# Minibinder variants against an ImmA/IrrE family metallo-endopeptidase

The target was an ImmA/IrrE family metallo-endopeptidase from Prevotellaceae. The site was a mostly helical surface, with aliphatic, aromatic and sulfur-containing side chains alongside several charged ones, and it extended into the C-terminal loop.

Target sequence: MRRVIQLPKYDWSIVCFIGYQPPDADEICHALSDIGCNGNPLSEAYKHLSLSSGDRGLTYSNLSERRSVLAIGECESDGSIINTIGHELLHVVAHICEQDGIDMMSEEPCYMMGSLCEKFFKVYD

Starting binder sequence: DDIKDIDLSKFEMNDKIIEKFAKASEKEQKKMLKEAQKNRKELFKLARKEVKKAKKKKEEDSEASSKLSNLFAKNAMGIDRMEKIFKEQNQ

In silico complex, binder last:
């Protein structure tokens, strides 16, 4: 399932693939390529996304373009997918903070994560 | 049904809880992580339910959905910190 989340305050756009299956790896890699992922990083993403088990999440960001691709794999357990969602959304927060020089130990990352989670819940289903 | 009637204190993740976790034995850390992950799952479901309710009512700024989304965010960040501590101390 493909969705888009905007964080207008940070001029950031996120393309989300929620509940992906291994055959979806080609489409996700096209999205990665569209935001400048190439070479070895793209090859490693393809291998990762093509696996049917193991770590079922991926976040890639082009910081200067303020664009991310976020992929959450289909999981049999709600606990596994929820953990992956938390980890991958936090990676996006960390990338935005890196680009804007925001201290991850400050208060702003928590507010950013809260806004991102709320927008994610609106598109998750 | 009504979020006012649900005790949300078990979902709180703060520096005091993280400090307690960092001082705990490996056995107790595993127990605390398992409970935190169970609470995160429950909180995720509550937050989604409130966001869906607000969407059906066309209320874009529901206080309940925002409160639960923020609590989930803090919880997710806290579990990430716990997992990093556990890995550093026991691997």
């Amino acid at each position: 399932m493909r969705r888009v989340i905007q964080l207008p305050k940070y001029d950031w756009s996120i393309v989300c693939f929620i509940g992906y299956q291994p055959p979806d790896a080609d489409e996700i890699c096209h999205a990665l390529s569209d935001i400048g992922c190439n070479g070895n990083p793209l090859s490693e993403a393809y291998k990762h996304l093509s696996l049917s088990s193991g770590d079922r999440g991926l976040t890639y960001s082009n910081l200067s373009e303020r664009r991310s691709v976020l992929a959450i794999g289909e999981c049999e357990s709600d606990g596994s997918i929820i953990n992956t969602i938390g980890h991958e959304l936090l990676h996006v927060v960390a990338h935005i903070c890196e680009q804007d020089g925001i201290d991850m130990m400050s208060e702003e990352p928590c507010y950013m994560m809260g806004s991102l989670c709320e927008k994610f819940f609106k598109v998750y289903d | 049904d009504d979020i006012k009637d649900i005790d949300l204190s078990k979902f709180e993740m703060n520096d005091k809880i993280i400090e307690k976790f960092a001082k705990a034995s490996e056995k107790e850390q595993k127990k605390m992580l398992k409970e935190a992950q169970k609470n995160r799952k429950e909180l995720f479901k509550l937050a989604r339910k409130e966001v869906k309710k607000a969407k059906k009512k066309k209320e874009e700024d529901s206080e309940a959905s925002s409160k639960l989304s923020n609590l989930f965010a803090k919880n997710a960040m806290g579990i990430d910190r716990m997992e990093k501590i556990f890995k550093e101390q026991n691997q």

The 91-residue minibinder met the site with its second and third helices. All structures were predicted, and each effect on binding described here came from a computed interface score rather than a laboratory measurement. Each round made one replacement in the baseline, meaning the best design up to that point.

Round 1. Binder Ser66, which hydrogen-bonded to target Glu118 from helix 3, was changed to Asp. The variant was far inferior by the score, and the starting design stayed the baseline. The model could not place the binder with confidence, probably because the replacement set a negative charge against the negative charge of Glu118.

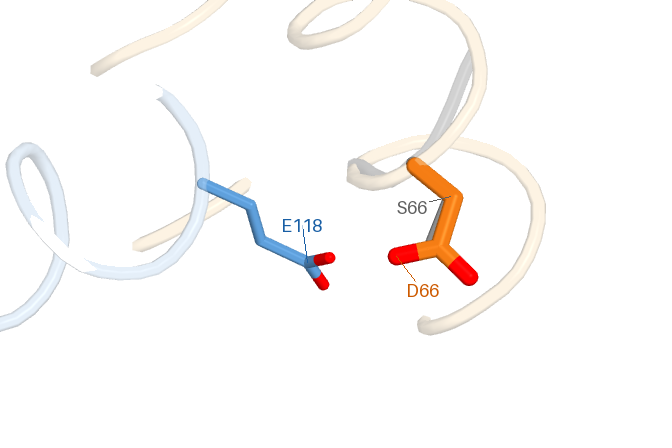
Binder Ser66 to Asp near target Glu118, with the old side chain gray, the new one orange and the target's residues blue. In every panel, a dashed line is a polar contact in that particular model; the text follows the consensus of the predictions, so the two can differ.

Round 2. The replacement was Ser69 to Arg in binder helix 3, where the serine lay against target Glu118 and Phe121. By the model, this design was less likely to bind, and it was dropped. Arginine touched the same residues, and binder Arg48 gained a hydrogen bond to the backbone of target Tyr124. No salt bridge with Glu118 appeared, so the long side chain may have added crowding without a compensating charge pair.

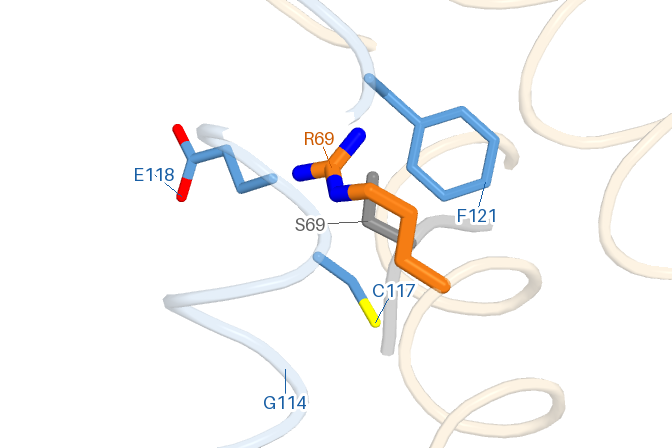
Binder Ser69 to Arg, with target Gly114, Cys117, Glu118 and Phe121.

Round 3. In binder helix 2, Lys41 to Val replaced a residue that contacted target Asp78 and Ile82. The result was superior by the score and became the baseline. Valine kept only the contact with Ile82. The lysine had formed no salt bridge with Asp78, and the gain may have come from removing a long, flexible, charged side chain beside the nonpolar isoleucine.

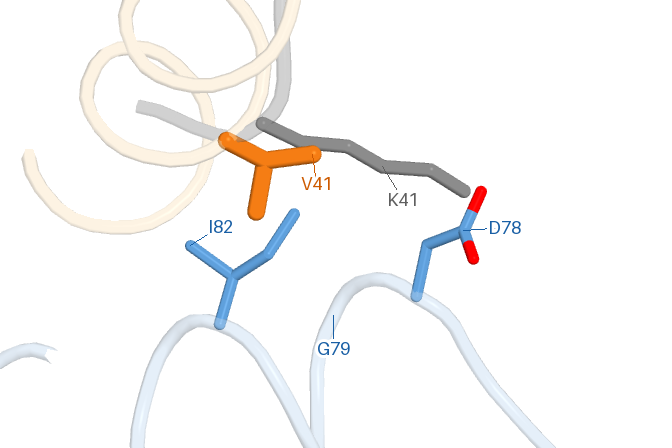
Binder Lys41 to Val, with target Asp78, Gly79 and Ile82.

Round 4. Binder Ala73, resting on target Met113 from helix 3, was changed to His. The model rated the variant much less likely to bind, so the baseline stood. No reliable arrangement of the complex emerged. The imidazole ring was probably too large for a spot where the helix ran close to the target.

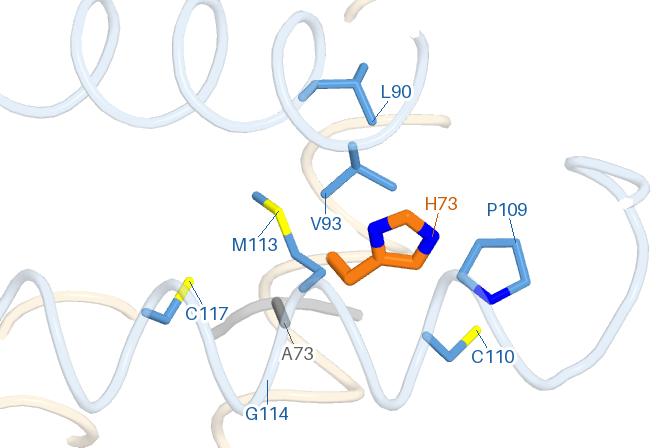
Binder Ala73 to His, with target residues including Cys110, Met113, Gly114 and Cys117.

Round 5. Ala76 to Val altered a position in binder helix 3 that only grazed target Gly86, Leu90 and Met113. This design was more likely to bind, by the model, and Val76 was carried forward with Val41. Valine settled against Gly86 and Met113. Its extra methyl groups plausibly filled the space over the glycine, which has no side chain.

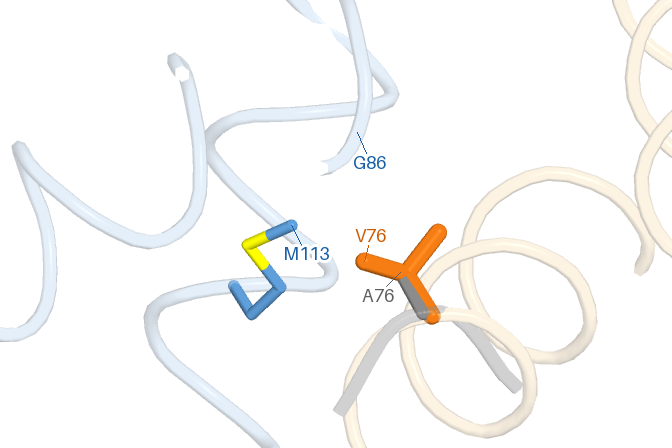
Binder Ala76 to Val, with target Gly86 and Met113.

Round 6. Binder Phe11, a loop residue with no lasting target contact, was changed to Tyr. The score was about level, and the replacement was not kept. Tyrosine also stayed off the target, which probably left its hydroxyl little to contribute. A salt bridge between binder Asp61 and target Lys122 disappeared at no evident cost.

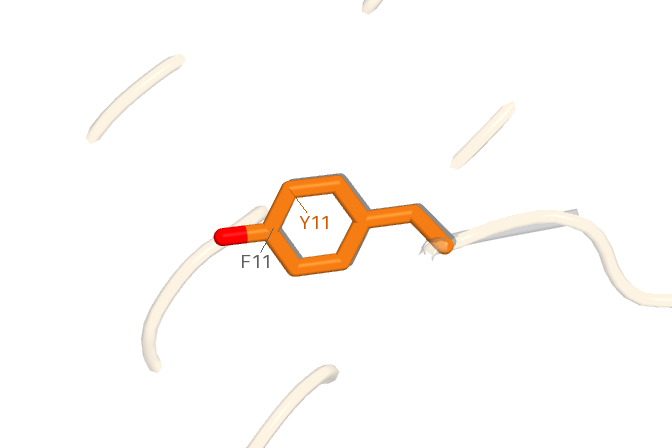
Binder Phe11 to Tyr, with no target residue close enough to be drawn.

Round 7. The replacement Lys58 to Gly removed a side chain from a binder loop, where it had no consistent partner on the target. By the model, binding was about as likely as before, and the baseline kept its lysine. Glycine did not engage the target either, suggesting that charge and flexibility here mattered little to the interface.

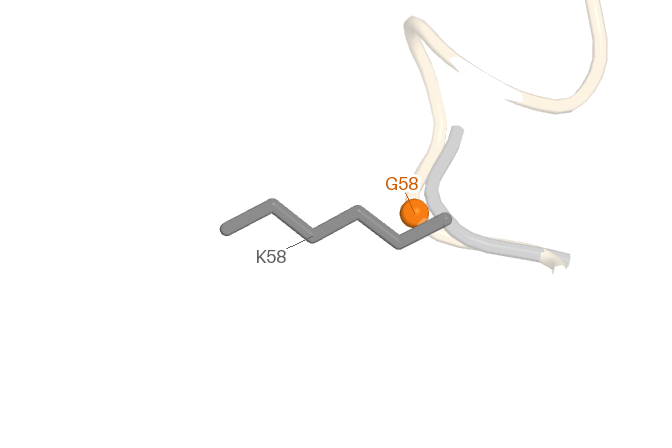
Binder Lys58 to Gly, with no target residue within drawing range.

Round 8. Binder Val41, which leaned on target Ile82 from helix 2, was changed to Ser. The two designs were comparable by the score, so valine stayed. Serine only brushed Ile82, and binder Lys45 lost its packing and salt bridge with target Asp78. Since a small polar residue did about as well as valine, the gain in round 3 probably owed more to removing lysine than to hydrophobic packing.

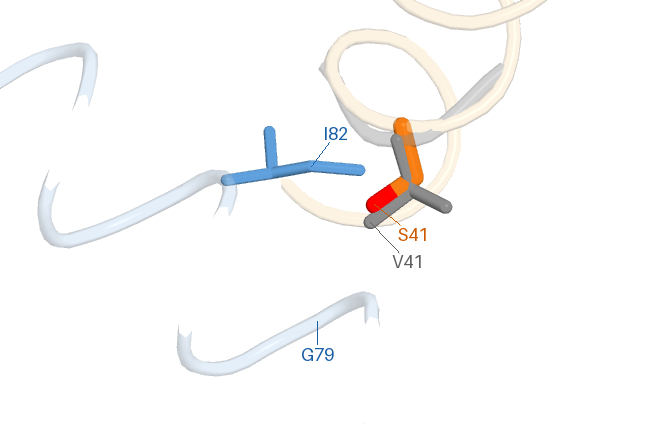
Binder Val41 to Ser, with target Gly79 and Ile82.

Round 9. Glu60 to Gln neutralized a binder loop residue whose backbone hydrogen-bonded to target Lys122. The variant was neither superior nor inferior by the score and was set aside. Glutamine made only glancing contact with Lys122, so both the hydrogen bond and the negative charge appeared dispensable.

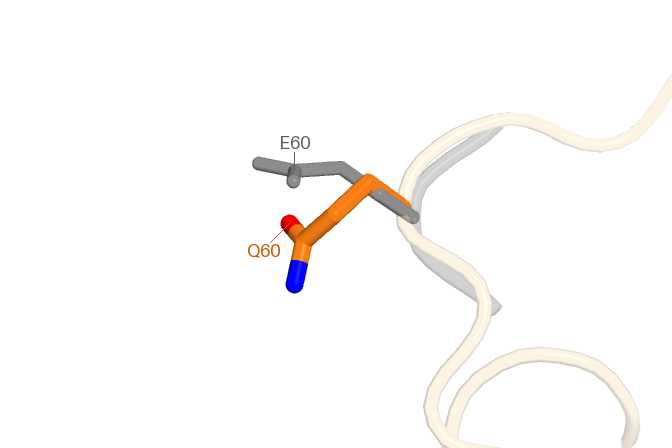
Binder Glu60 to Gln, with no target residue drawn.

Round 10. Binder Ala73, the helix 3 residue against target Met113, was changed to Leu. By the score, the result was far inferior, and alanine was retained. As with histidine, the model found no dependable binding position. The shared result for a polar ring and an aliphatic chain pointed to size as the likely problem.

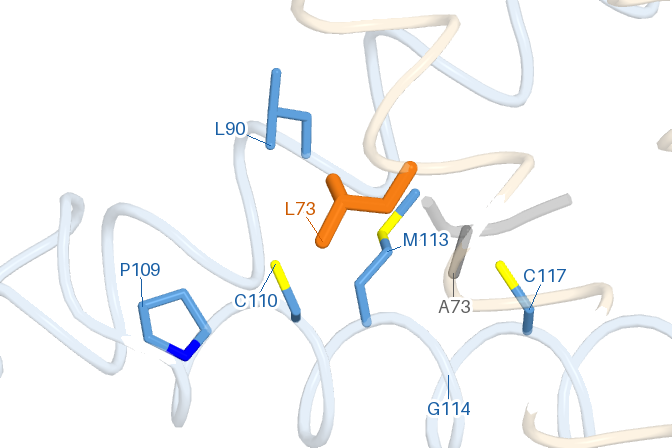
Binder Ala73 to Leu, with target residues including Leu90, Cys110, Met113 and Cys117.

Round 11. The replacement was Arg48 to Lys in binder helix 2, where arginine lay on target Tyr124 and hydrogen-bonded to the backbone of target Asp125. The modelled likelihood of binding hardly moved, and Arg48 stayed. Lysine contacted target Phe121 and Tyr124, while binder Lys52 gained hydrogen bonds to the target backbone at Phe121, Lys122 and Tyr124. Binder Asp61 lost its salt bridge with Lys122, and these gains and losses may have offset each other.

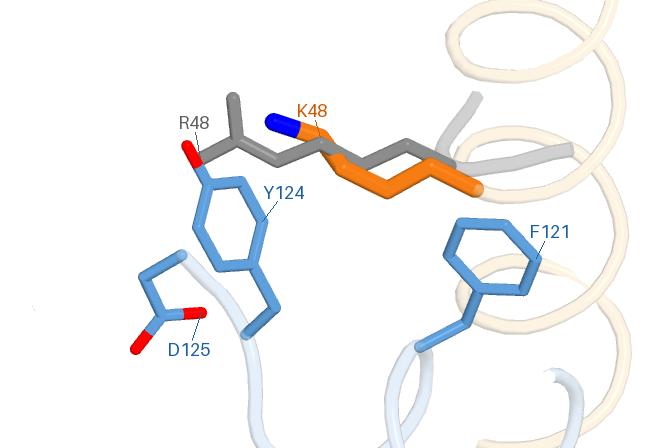
Binder Arg48 to Lys, with target Phe121, Tyr124 and Asp125.

Round 12. Binder Ser62, a loop residue in marginal contact with target Glu118, was changed to Asp. The variant roughly matched the baseline by the score and was not adopted. Aspartate likewise only skimmed Glu118. Binder Asp61 lost both its unfavorable approach to Glu118 and its salt bridge with target Lys122. The loop may have had more freedom to accommodate a negative charge than the helix had in round 1.

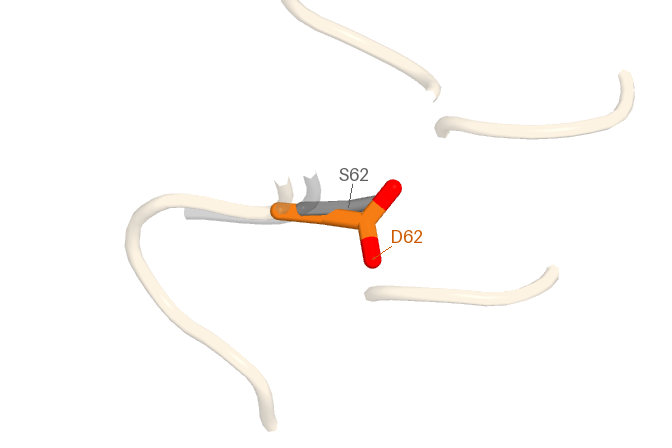
Binder Ser62 to Asp, with no target residue near enough to be shown.

Round 13. In binder helix 3, Ser65 to Val replaced a residue that scarcely reached target Glu118. The design was superior by the score and took over as the baseline. Valine packed against Glu118, plausibly along the nonpolar part of its side chain, and binder Ser69 gained contact with target Cys117. Binder Asp61 no longer sat near the like charge of Glu118 or paired with target Lys122, and binder Ser66 lost its hydrogen bond to Glu118. Better packing and less repulsion probably outweighed the lost polar bonds.

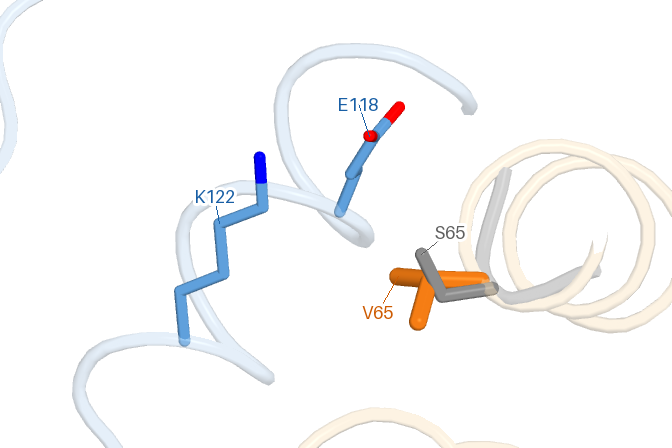
Binder Ser65 to Val, with target Glu118 and Lys122.

Round 14. Binder Phe44 in helix 2, nestled among target Ile82, Ile85, Phe121 and Tyr124, was changed to Leu. Binding became less likely, by the model, and phenylalanine was kept. Leucine lost Ile85 while holding the other contacts, which suggested that it filled this hydrophobic patch less completely than the aromatic ring.

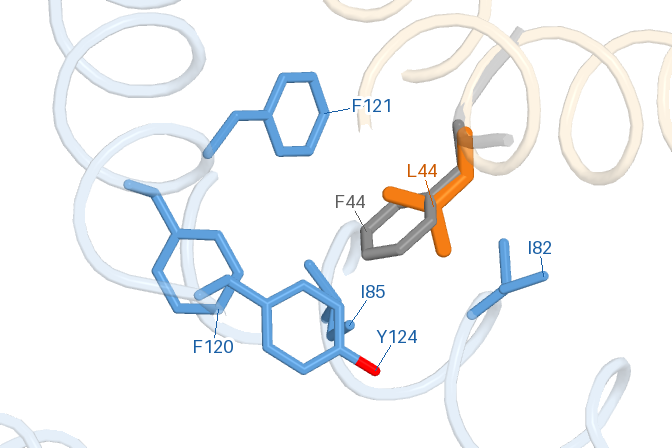
Binder Phe44 to Leu, with target Ile82, Ile85, Phe120, Phe121 and Tyr124.

Round 15. Val51 to Met lengthened a side chain in binder helix 2 that touched target Phe121. The score showed no real difference, leaving the baseline as it was. Methionine reached target Lys122 as well as Phe121, but the backbone of binder Glu60 lost its hydrogen bond to Lys122, possibly an even trade.

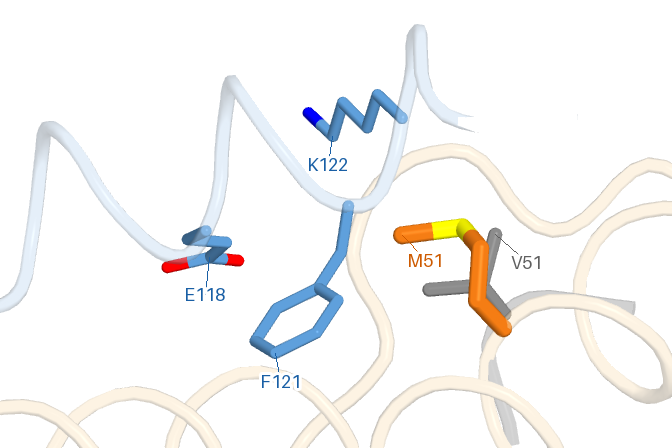
Binder Val51 to Met, with target Glu118, Phe121 and Lys122.

Round 16. Binder Ala47, another helix 2 contact of target Phe121, was changed to Val. The model judged the variant about equally likely to bind, and it was not carried forward. Valine still met Phe121, but binder Ser69 no longer did. Binder Ser66 regained its hydrogen bond to target Glu118, and binder Ala73 picked up target Cys117. The added bulk seemed to redistribute contacts without improving the fit.

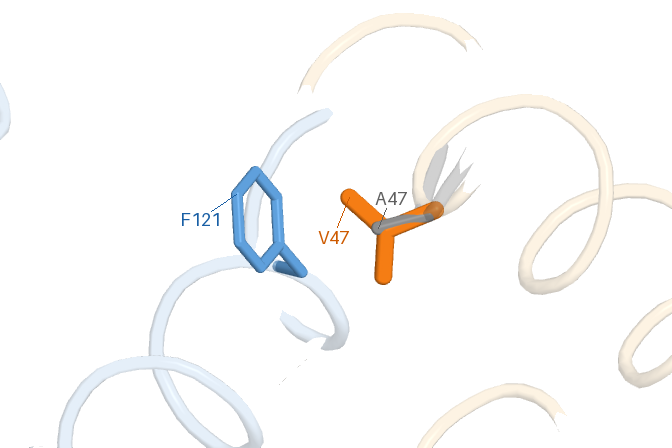
Binder Ala47 to Val, with target Phe121.

Round 17. The replacement Asn70 to Asp added a charge in binder helix 3, where asparagine lightly touched target Gly114. By the score, the design was on a par with the baseline, which was retained. Aspartate made similarly faint contact with Gly114, probably too little for its charge to matter.

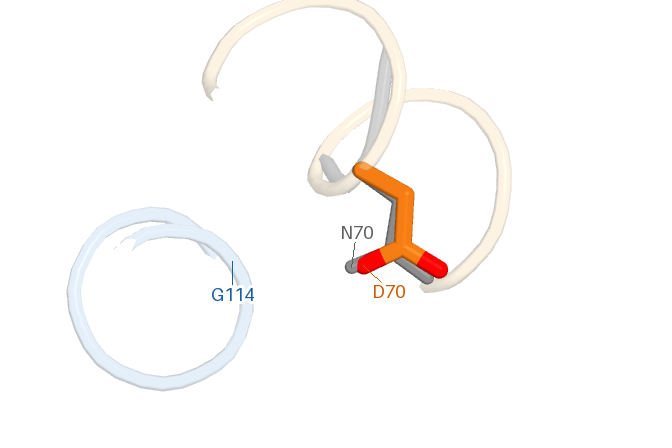
Binder Asn70 to Asp, with target Gly114.

The best design overall was the baseline from round 13, which carried Lys41 to Val, Ser65 to Val and Ala76 to Val. It was far superior to the start by the score, and its interface was predicted with confidence.

Final binder sequence: DDIKDIDLSKFEMNDKIIEKFAKASEKEQKKMLKEAQKNRVELFKLARKEVKKAKKKKEEDSEAVSKLSNLFAKNVMGIDRMEKIFKEQNQ

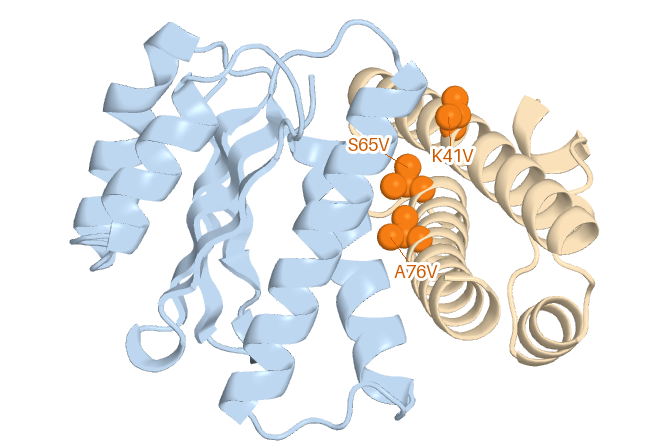
The final complex, with the target pale blue, the binder pale orange and the side chains that differ from the start as orange spheres.

## What the predictions favored

The predictions favored a pair of helices presenting a largely nonpolar face. On binder helix 2, Phe44 covered target Ile82, Ile85, Phe121 and Tyr124, and its aromatic ring was preferred to leucine. On binder helix 3, valine was preferred to alanine at position 76, over target Gly86 and Met113, and to serine at position 65, against target Glu118. Binder position 41 favored a short, uncharged side chain, with valine and serine about equal.

Other parts of the modelled interface were never varied, so their preferences remained untested. Binder Phe72 contacted target Ile82, Cys117 and Phe121, binder Met77 lay among target Leu90, Pro109, Cys110 and Met113, and binder Arg40 hydrogen-bonded to target Asn83.

The predictions most strongly disfavored bulk in place of binder Ala73, beside target Met113, and a negative charge at binder position 66, beside target Glu118. At binder position 69, a small serine was preferred to arginine despite the nearby target acid. The loop replacements and the modest changes at binder positions 47, 48, 51 and 70 were tolerated without benefit. Overall, the model favored side chains sized to the available space, and it responded little to hydrogen bonds and salt bridges at the edge of the site.